Q: How can an antibody grip a mostly helical surface where tryptophans and histidines sit among charged side chains? That is the problem posed by this DUF768 domain-containing protein from an unclassified Hyphomicrobium.

Target sequence: MSTRTTKFLTDWLRWHVVGRVASAEDIPALAAKCLHDAWSEGISRYDLEGAVGSLEDCIREGLLQVKK

Starting antibody Fv: VH: QVQLVQSGAEVKKPGASVKVSCKASGYTFTDYFMHWVRQAPGQGLEWMGETGPDEDYTTYNEKFKGKATMTRDTSTSTAYMELSSLRSEDTAVYYCTITRFGSTSFQYWGQGTLVTVSS VL: DIVMTQTPLSLSVTPGQPASISCRSSQSLVSSSGNTYLEWYLQKPGQSPKLLIYKASNRASGVPDRFSGSGSGTDFTLKISRVEAEDVGVYYCFQTKQLPLTFGQGTKLEIK

Backbone model:
Amino acid sequence: MSTRTTKFLTDWLRWHVVGRVASAEDIPALAAKCLHDAWSEGISRYDLEGAVGSLEDCIREGLLQVKK
Amino acid sequence: QVQLVQSGAEVKKPGASVKVSCKASGYTFTDYFMHWVRQAPGQGLEWMGETGPDEDYTTYNEKFKGKATMTRDTSTSTAYMELSSLRSEDTAVYYCTITRFGSTSFQYWGQGTLVTVSS
Amino acid sequence: DIVMTQTPLSLSVTPGQPASISCRSSQSLVSSSGNTYLEWYLQKPGQSPKLLIYKASNRASGVPDRFSGSGSGTDFTLKISRVEAEDVGVYYCFQTKQLPLTFGQGTKLEIK
């Protein structure tokens, strides 16, 4: 499991997901944006899913984290 | 060595639909995002959306949601863009282009497909 | 959406003279990885666009060294040190930092 992949995803979730006001309807769009951004950085869907399993579930969990 | 060959020009009436194809060769179809770019006559370039190397994820520019449907067929190395409920303002040249893994640049472009919508 | 604003929209240049095109983005184009996702394209009459510059300052393969890109954050410049007849066309800046990807309006370069 790549530390580069884990760092990318942690930073991406912090920037785009954690503490954001968004709905479950946004999850497919957020996943698509994450895949786009990862691709630009040389990180494949296989790499991401190897790190976290379901990308959409990972994003869903991140949206439940409320920023005060 | 990478080539993107698009389907030929189309003339359509308002209300019809059109499906533009973009066949990739000279590179593995699953190694890139496919993008579609529109250019109305005498106008600038507009990014319409992208389909990732996996068929599951497509991102549309909001301006074209509901108008455009983008798909890929990996067995034929061909991407498609369908435009529905055509109106005269949909008259444009439509380009396909790709981004390689680890890049954001459009190095390779199709030749463009002119779609003309006239009554 | 990140708005890309080009100036001038039209430019008429005597062959052999320099040209400069500006592009401003409504938000920073620097990613968390430190890359600046700004590109320049040239569309010659009747042709598909061609990549000139990527990541603000890197020339694409086969692009003459009279083309250079510079800038940071939100302000970017494409320079042509000596304009040639083959440089005629429309120049676009393009941001790839975030979706939707967006082009500038284009700058038409003509020869006097």

A: It has to cover the rings while giving buried polar groups hydrogen-bond partners. At the start, VH loops surround target Trp39, both chains meet His36, and VL hydrogen-bonds to Glu41. All structures and binding effects here are computational predictions, not experimental measurements. Numbering is sequential along each chain, and each round is compared with the template, the best design so far.

Q: What does VL K97D, in CDR-L3, do?

A: The modelled interface improves, and this becomes the template. Lys97 only grazed target Asp37, whereas Asp97 makes a backbone hydrogen bond with target Lys33. VL Ser32 also gains packing on target Trp15, and VL Ser33 on Glu41. A negative charge may suit the neighbourhood of Lys33, though no salt bridge appears.

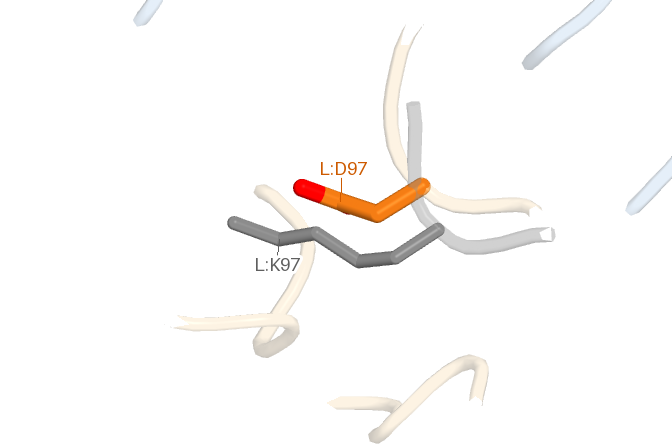
VL K97D, with no target residue near enough to draw; close-ups show the old side chain in gray, the new in orange and target residues in blue. Dashes in these pictures mark polar contacts in a single prediction; the description keeps to bonds found in a majority of the models.

Q: What about VH F33Q in CDR-H1 together with VL S32F in CDR-L1?

A: The pair brings a predicted gain, and both are carried forward. VL Ser32 reached only target Trp15, but Phe32 spreads across Phe8, Asp11, Trp12, Trp15 and His16, a largely aromatic patch that plausibly suits a ring. VH Gln33 packs on target Trp39 as the phenylalanine did. VH Thr99 gains a hydrogen bond to Trp39, and VL Thr96 a backbone one to His36. This round cannot divide the credit between the mutations.

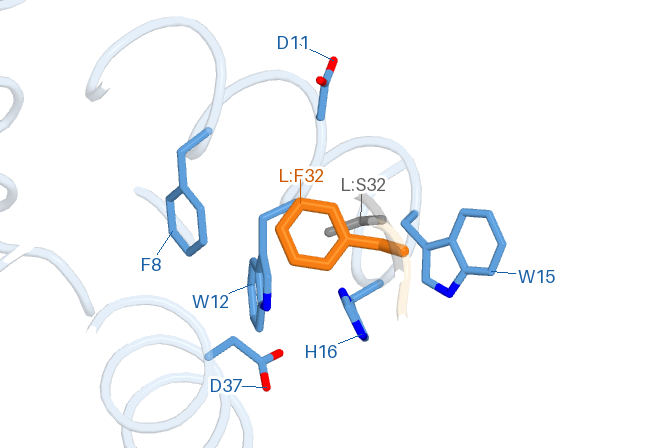
VL S32F with target Phe8, Asp11, Trp12, Trp15, His16 and Asp37.

Q: And VH G102L, in CDR-H3?

A: It ranks far lower. Gly102 makes a backbone-to-backbone hydrogen bond with target Trp39, while the leucine variant cannot be placed reliably on the target. So close an approach may leave little room for a side chain.

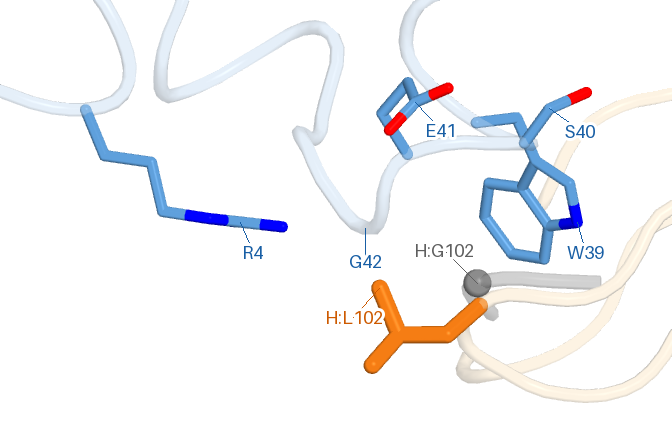
VH G102L laid onto the template's pose, with target Arg4, Trp39, Ser40, Glu41 and Gly42.

Q: How does VH D56S, in CDR-H2, fare?

A: The ranking is about level, so the template stays. Asp56 by now only brushes target Arg45, and Ser56 makes a backbone hydrogen bond with it. The acid's charge seems to contribute little here.

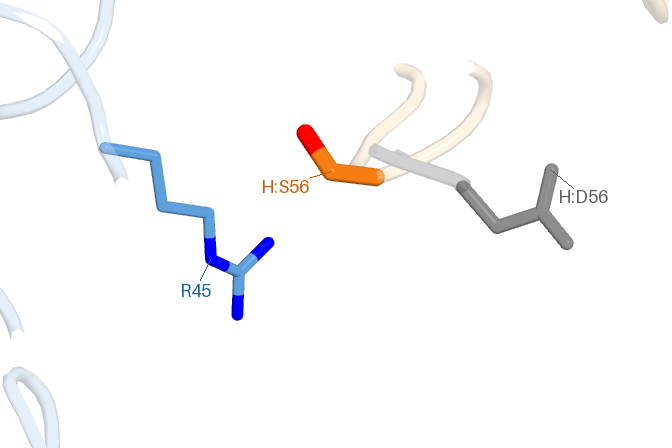
VH D56S with target Arg45.

Q: What follows from VL T96S, in CDR-L3?

A: There is no clear change, and it is not kept. Serine preserves the backbone hydrogen bond to target His36, so threonine's methyl group looks dispensable. VL Phe32 also reaches target Asp37, without evident benefit.

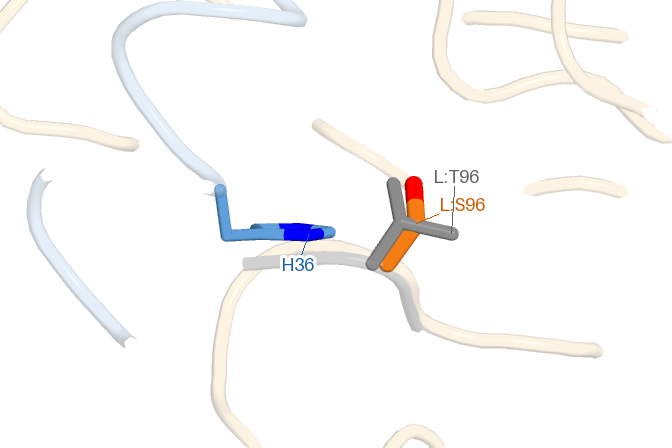
VL T96S with target His36.

Q: What about VH F101L, in CDR-H3?

A: This ranks higher and becomes the template. Leucine packs on target Trp39 and the Gly42, Ile43 and Ser44 loop, just as phenylalanine did, while VH Thr99 loses its hydrogen bond to Trp39. The contacts do not explain the gain, though a smaller, branched side chain may fit the loop more comfortably.

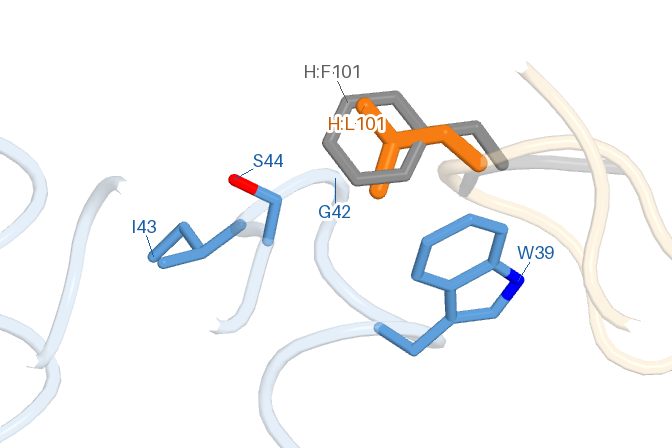
VH F101L with target Trp39, Gly42, Ile43 and Ser44.

Q: How does VL T96A compare?

A: The modelled interface holds steady, and the template stands. Alanine has no hydroxyl, yet the hydrogen bond to target His36 persists, as expected if this position supplies it through the main chain.

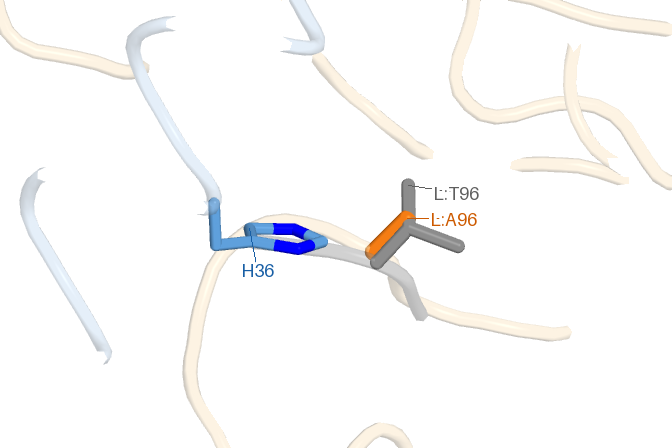
VL T96A with target His36.

Q: And VH T99S, in CDR-H3?

A: It ranks about the same and is left out. Thr99 has only marginal contact with target Trp39, whereas Ser99 makes a backbone hydrogen bond to it. An extra bond need not bring a predicted gain.

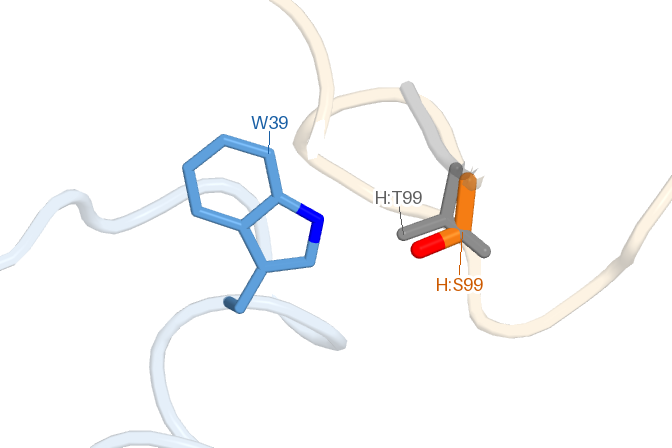
VH T99S with target Trp39.

Q: What does VH Q107E, also in CDR-H3, do?

A: The prediction hardly moves, so glutamine stays. Neither side chain holds a steady contact with the target, which probably explains why the added charge matters little. VH Thr99 regains its hydrogen bond to target Trp39, to no clear effect.

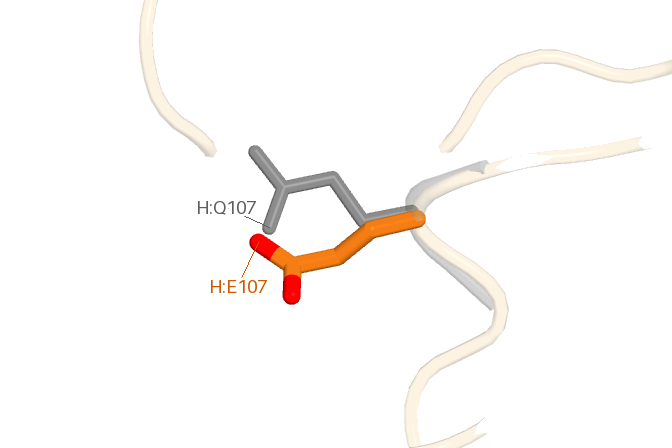
VH Q107E, with no target residue near enough to draw.

Q: What if VH T99S and VL T96A are combined?

A: The result is essentially a tie, and neither is adopted. VH Ser99 again turns a faint touch on target Trp39 into a backbone hydrogen bond, and VL Ala96 keeps the bond to His36. Each behaves as it did alone.

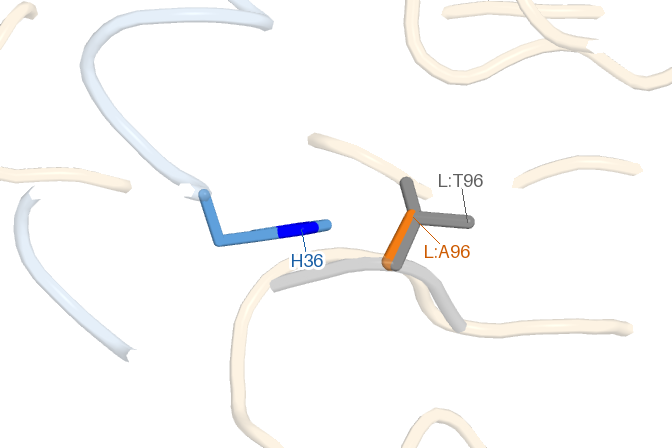
VL T96A with target His36.

Q: What about VH Q33F with VL T96S?

A: The modelled interface deteriorates, and both are dropped. VH Phe33 packs on target Leu35 as well as Trp39, and VL Ser96 keeps the bond to His36. VH Glu50 and Tyr57 gain packing, but VL Tyr37 loses its packing on target Ser40, and VL Leu99 on Ala32. Since T96S was neutral on an earlier template, the ring is the likelier cause, perhaps by shifting how the two chains sit.

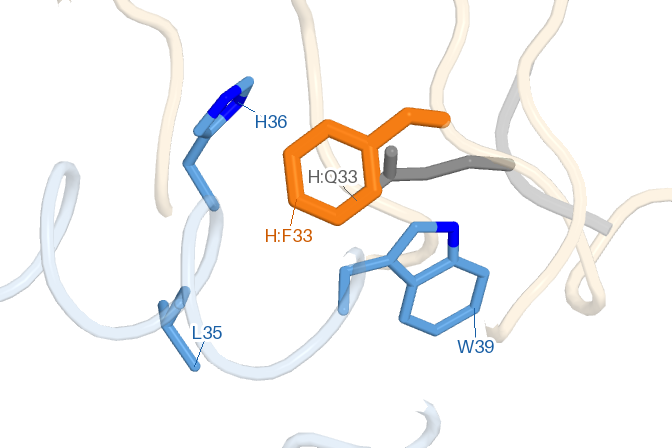
VH Q33F with target Leu35, His36 and Trp39.

Q: How do VH T59S, in CDR-H2, and VL F32Y fare together?

A: They give a predicted loss, so the template stays. VH position 59 skims target Ala32 either way. VL Tyr32 still covers most of the aromatic patch but trades target His16 for Glu41. At target Arg45, VH Asp56 gains a salt bridge and VH Tyr57 loses its packing. The tyrosine hydroxyl may displace the ring, but neither mutation is tested alone.

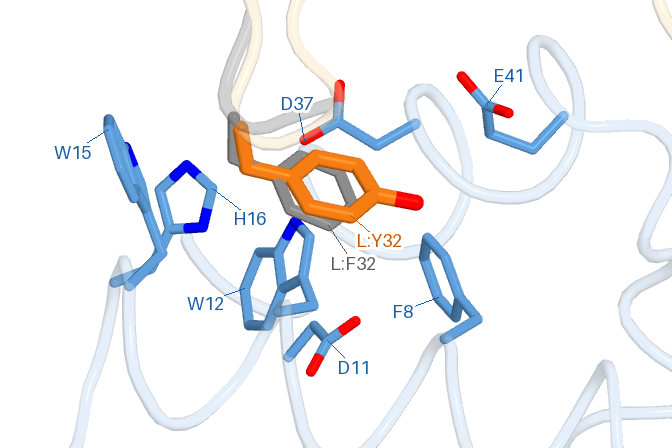
VL F32Y with target Phe8, Asp11, Trp12, Trp15, His16, Asp37 and Glu41.

Q: And VL F32S by itself?

A: It ranks lower and is set aside. Serine retains only target Trp15, giving up Phe8, Asp11, Trp12 and His16. This isolates the phenylalanine's contribution and suggests that covering the patch matters.

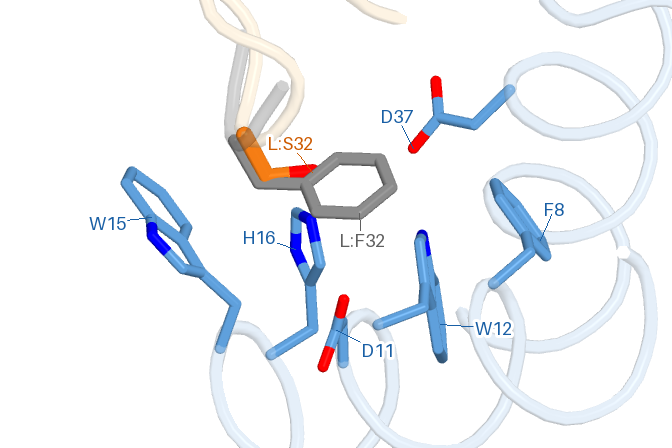
VL F32S with target Phe8, Asp11, Trp12, Trp15, His16 and Asp37.

Q: What does VL Q98H, in CDR-L3, change?

A: The ranking stays much as it was, as does the template. Glutamine and histidine both merely graze target Lys33, so this position seems peripheral.

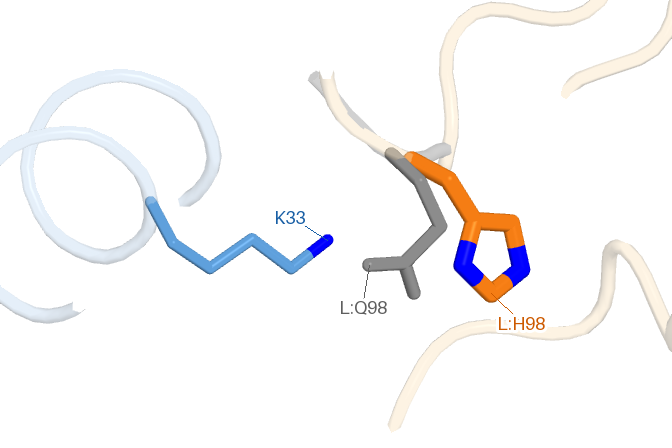
VL Q98H with target Lys33.

Q: What about VL S33G, in CDR-L1?

A: A predicted loss follows, and serine is retained. VL Ser33 hydrogen-bonds to target Glu41, while glycine makes no lasting contact. The carboxylate probably misses its hydroxyl partner, and glycine may also loosen the loop.

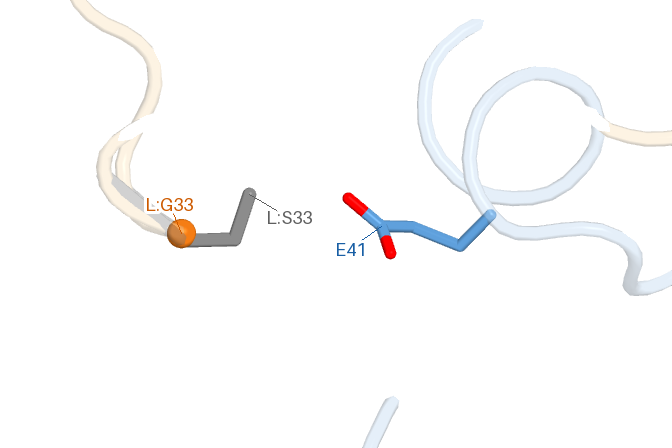
VL S33G with target Glu41.

Q: How does VH G102M compare?

A: The predicted loss is large, so glycine remains. No dependable pose emerges to replace the one in which Gly102 bonds to the backbone of target Trp39. Methionine is more flexible than leucine, but apparently no easier to accommodate.

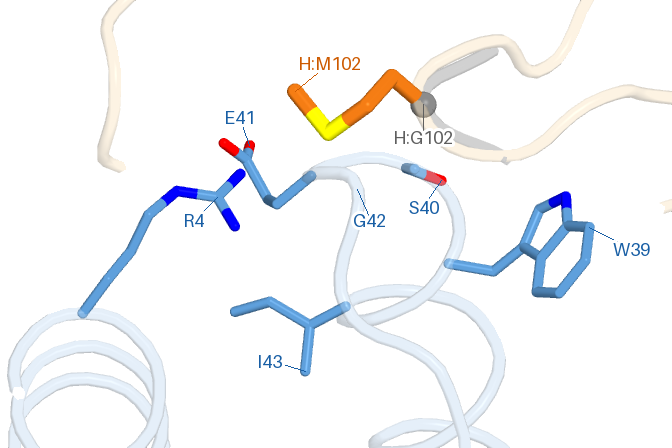
VH G102M laid onto the template's pose, with target Arg4, Trp39, Ser40, Glu41, Gly42 and Ile43.

Q: And VH G102T?

A: The modelled interface deteriorates sharply, leaving the template in place. Thr102 keeps the backbone bond to target Trp39 and adds packing on Gly42, while VH Leu101 loses target Ser44. These shifts hardly explain so large a drop. With leucine and methionine, the result suggests that the loop needs glycine's small size or backbone freedom.

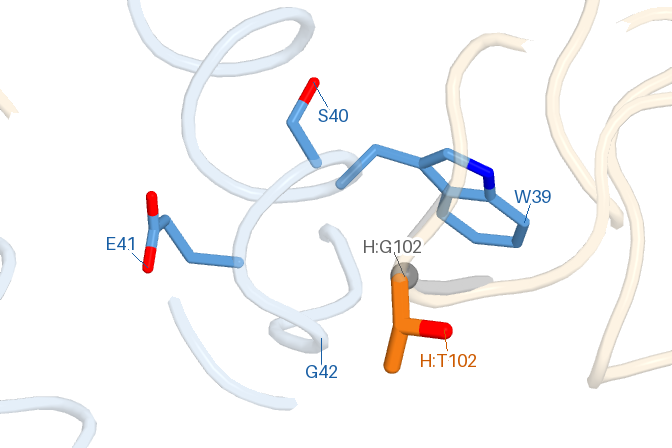
VH G102T with target Trp39, Ser40, Glu41 and Gly42.

Q: Which design is best overall?

A: The one carrying VH F33Q and F101L with VL S32F and K97D. It ranks far higher than the start, though its predicted interface is only moderately confident.

Its sequence: VH: QVQLVQSGAEVKKPGASVKVSCKASGYTFTDYQMHWVRQAPGQGLEWMGETGPDEDYTTYNEKFKGKATMTRDTSTSTAYMELSSLRSEDTAVYYCTITRLGSTSFQYWGQGTLVTVSS VL: DIVMTQTPLSLSVTPGQPASISCRSSQSLVSFSGNTYLEWYLQKPGQSPKLLIYKASNRASGVPDRFSGSGSGTDFTLKISRVEAEDVGVYYCFQTDQLPLTFGQGTKLEIK

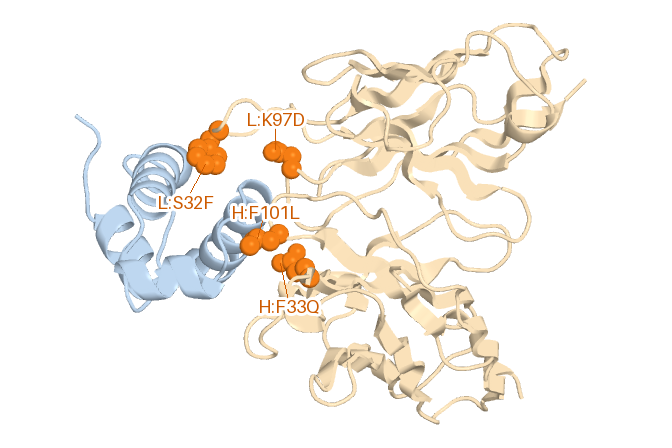
The whole complex, with the target pale blue, the binder pale orange and side chains that differ from the start as orange spheres.

Q: So what does this target want from a binder?

A: Around target Trp39, the predictions favor glycine at VH 102 for a close backbone approach, leucine over phenylalanine at VH 101 and, less certainly, glutamine at VH 33. They favor phenylalanine at VL 32 against the target's aromatic patch, serine's hydroxyl at VL 33 for Glu41, and aspartate over lysine at VL 97 near target Lys33.

VH Glu50 and VL Tyr37 also hydrogen-bond to target His36 and Glu41, respectively, but are never varied. VH 56, 99 and 107 and VL 96 and 98 tolerate the substitutions tried. Above all, the predictions argue against adding a side chain at VH 102. They also disfavor shrinking VL 32 or 33 and, tentatively, putting tyrosine at VL 32.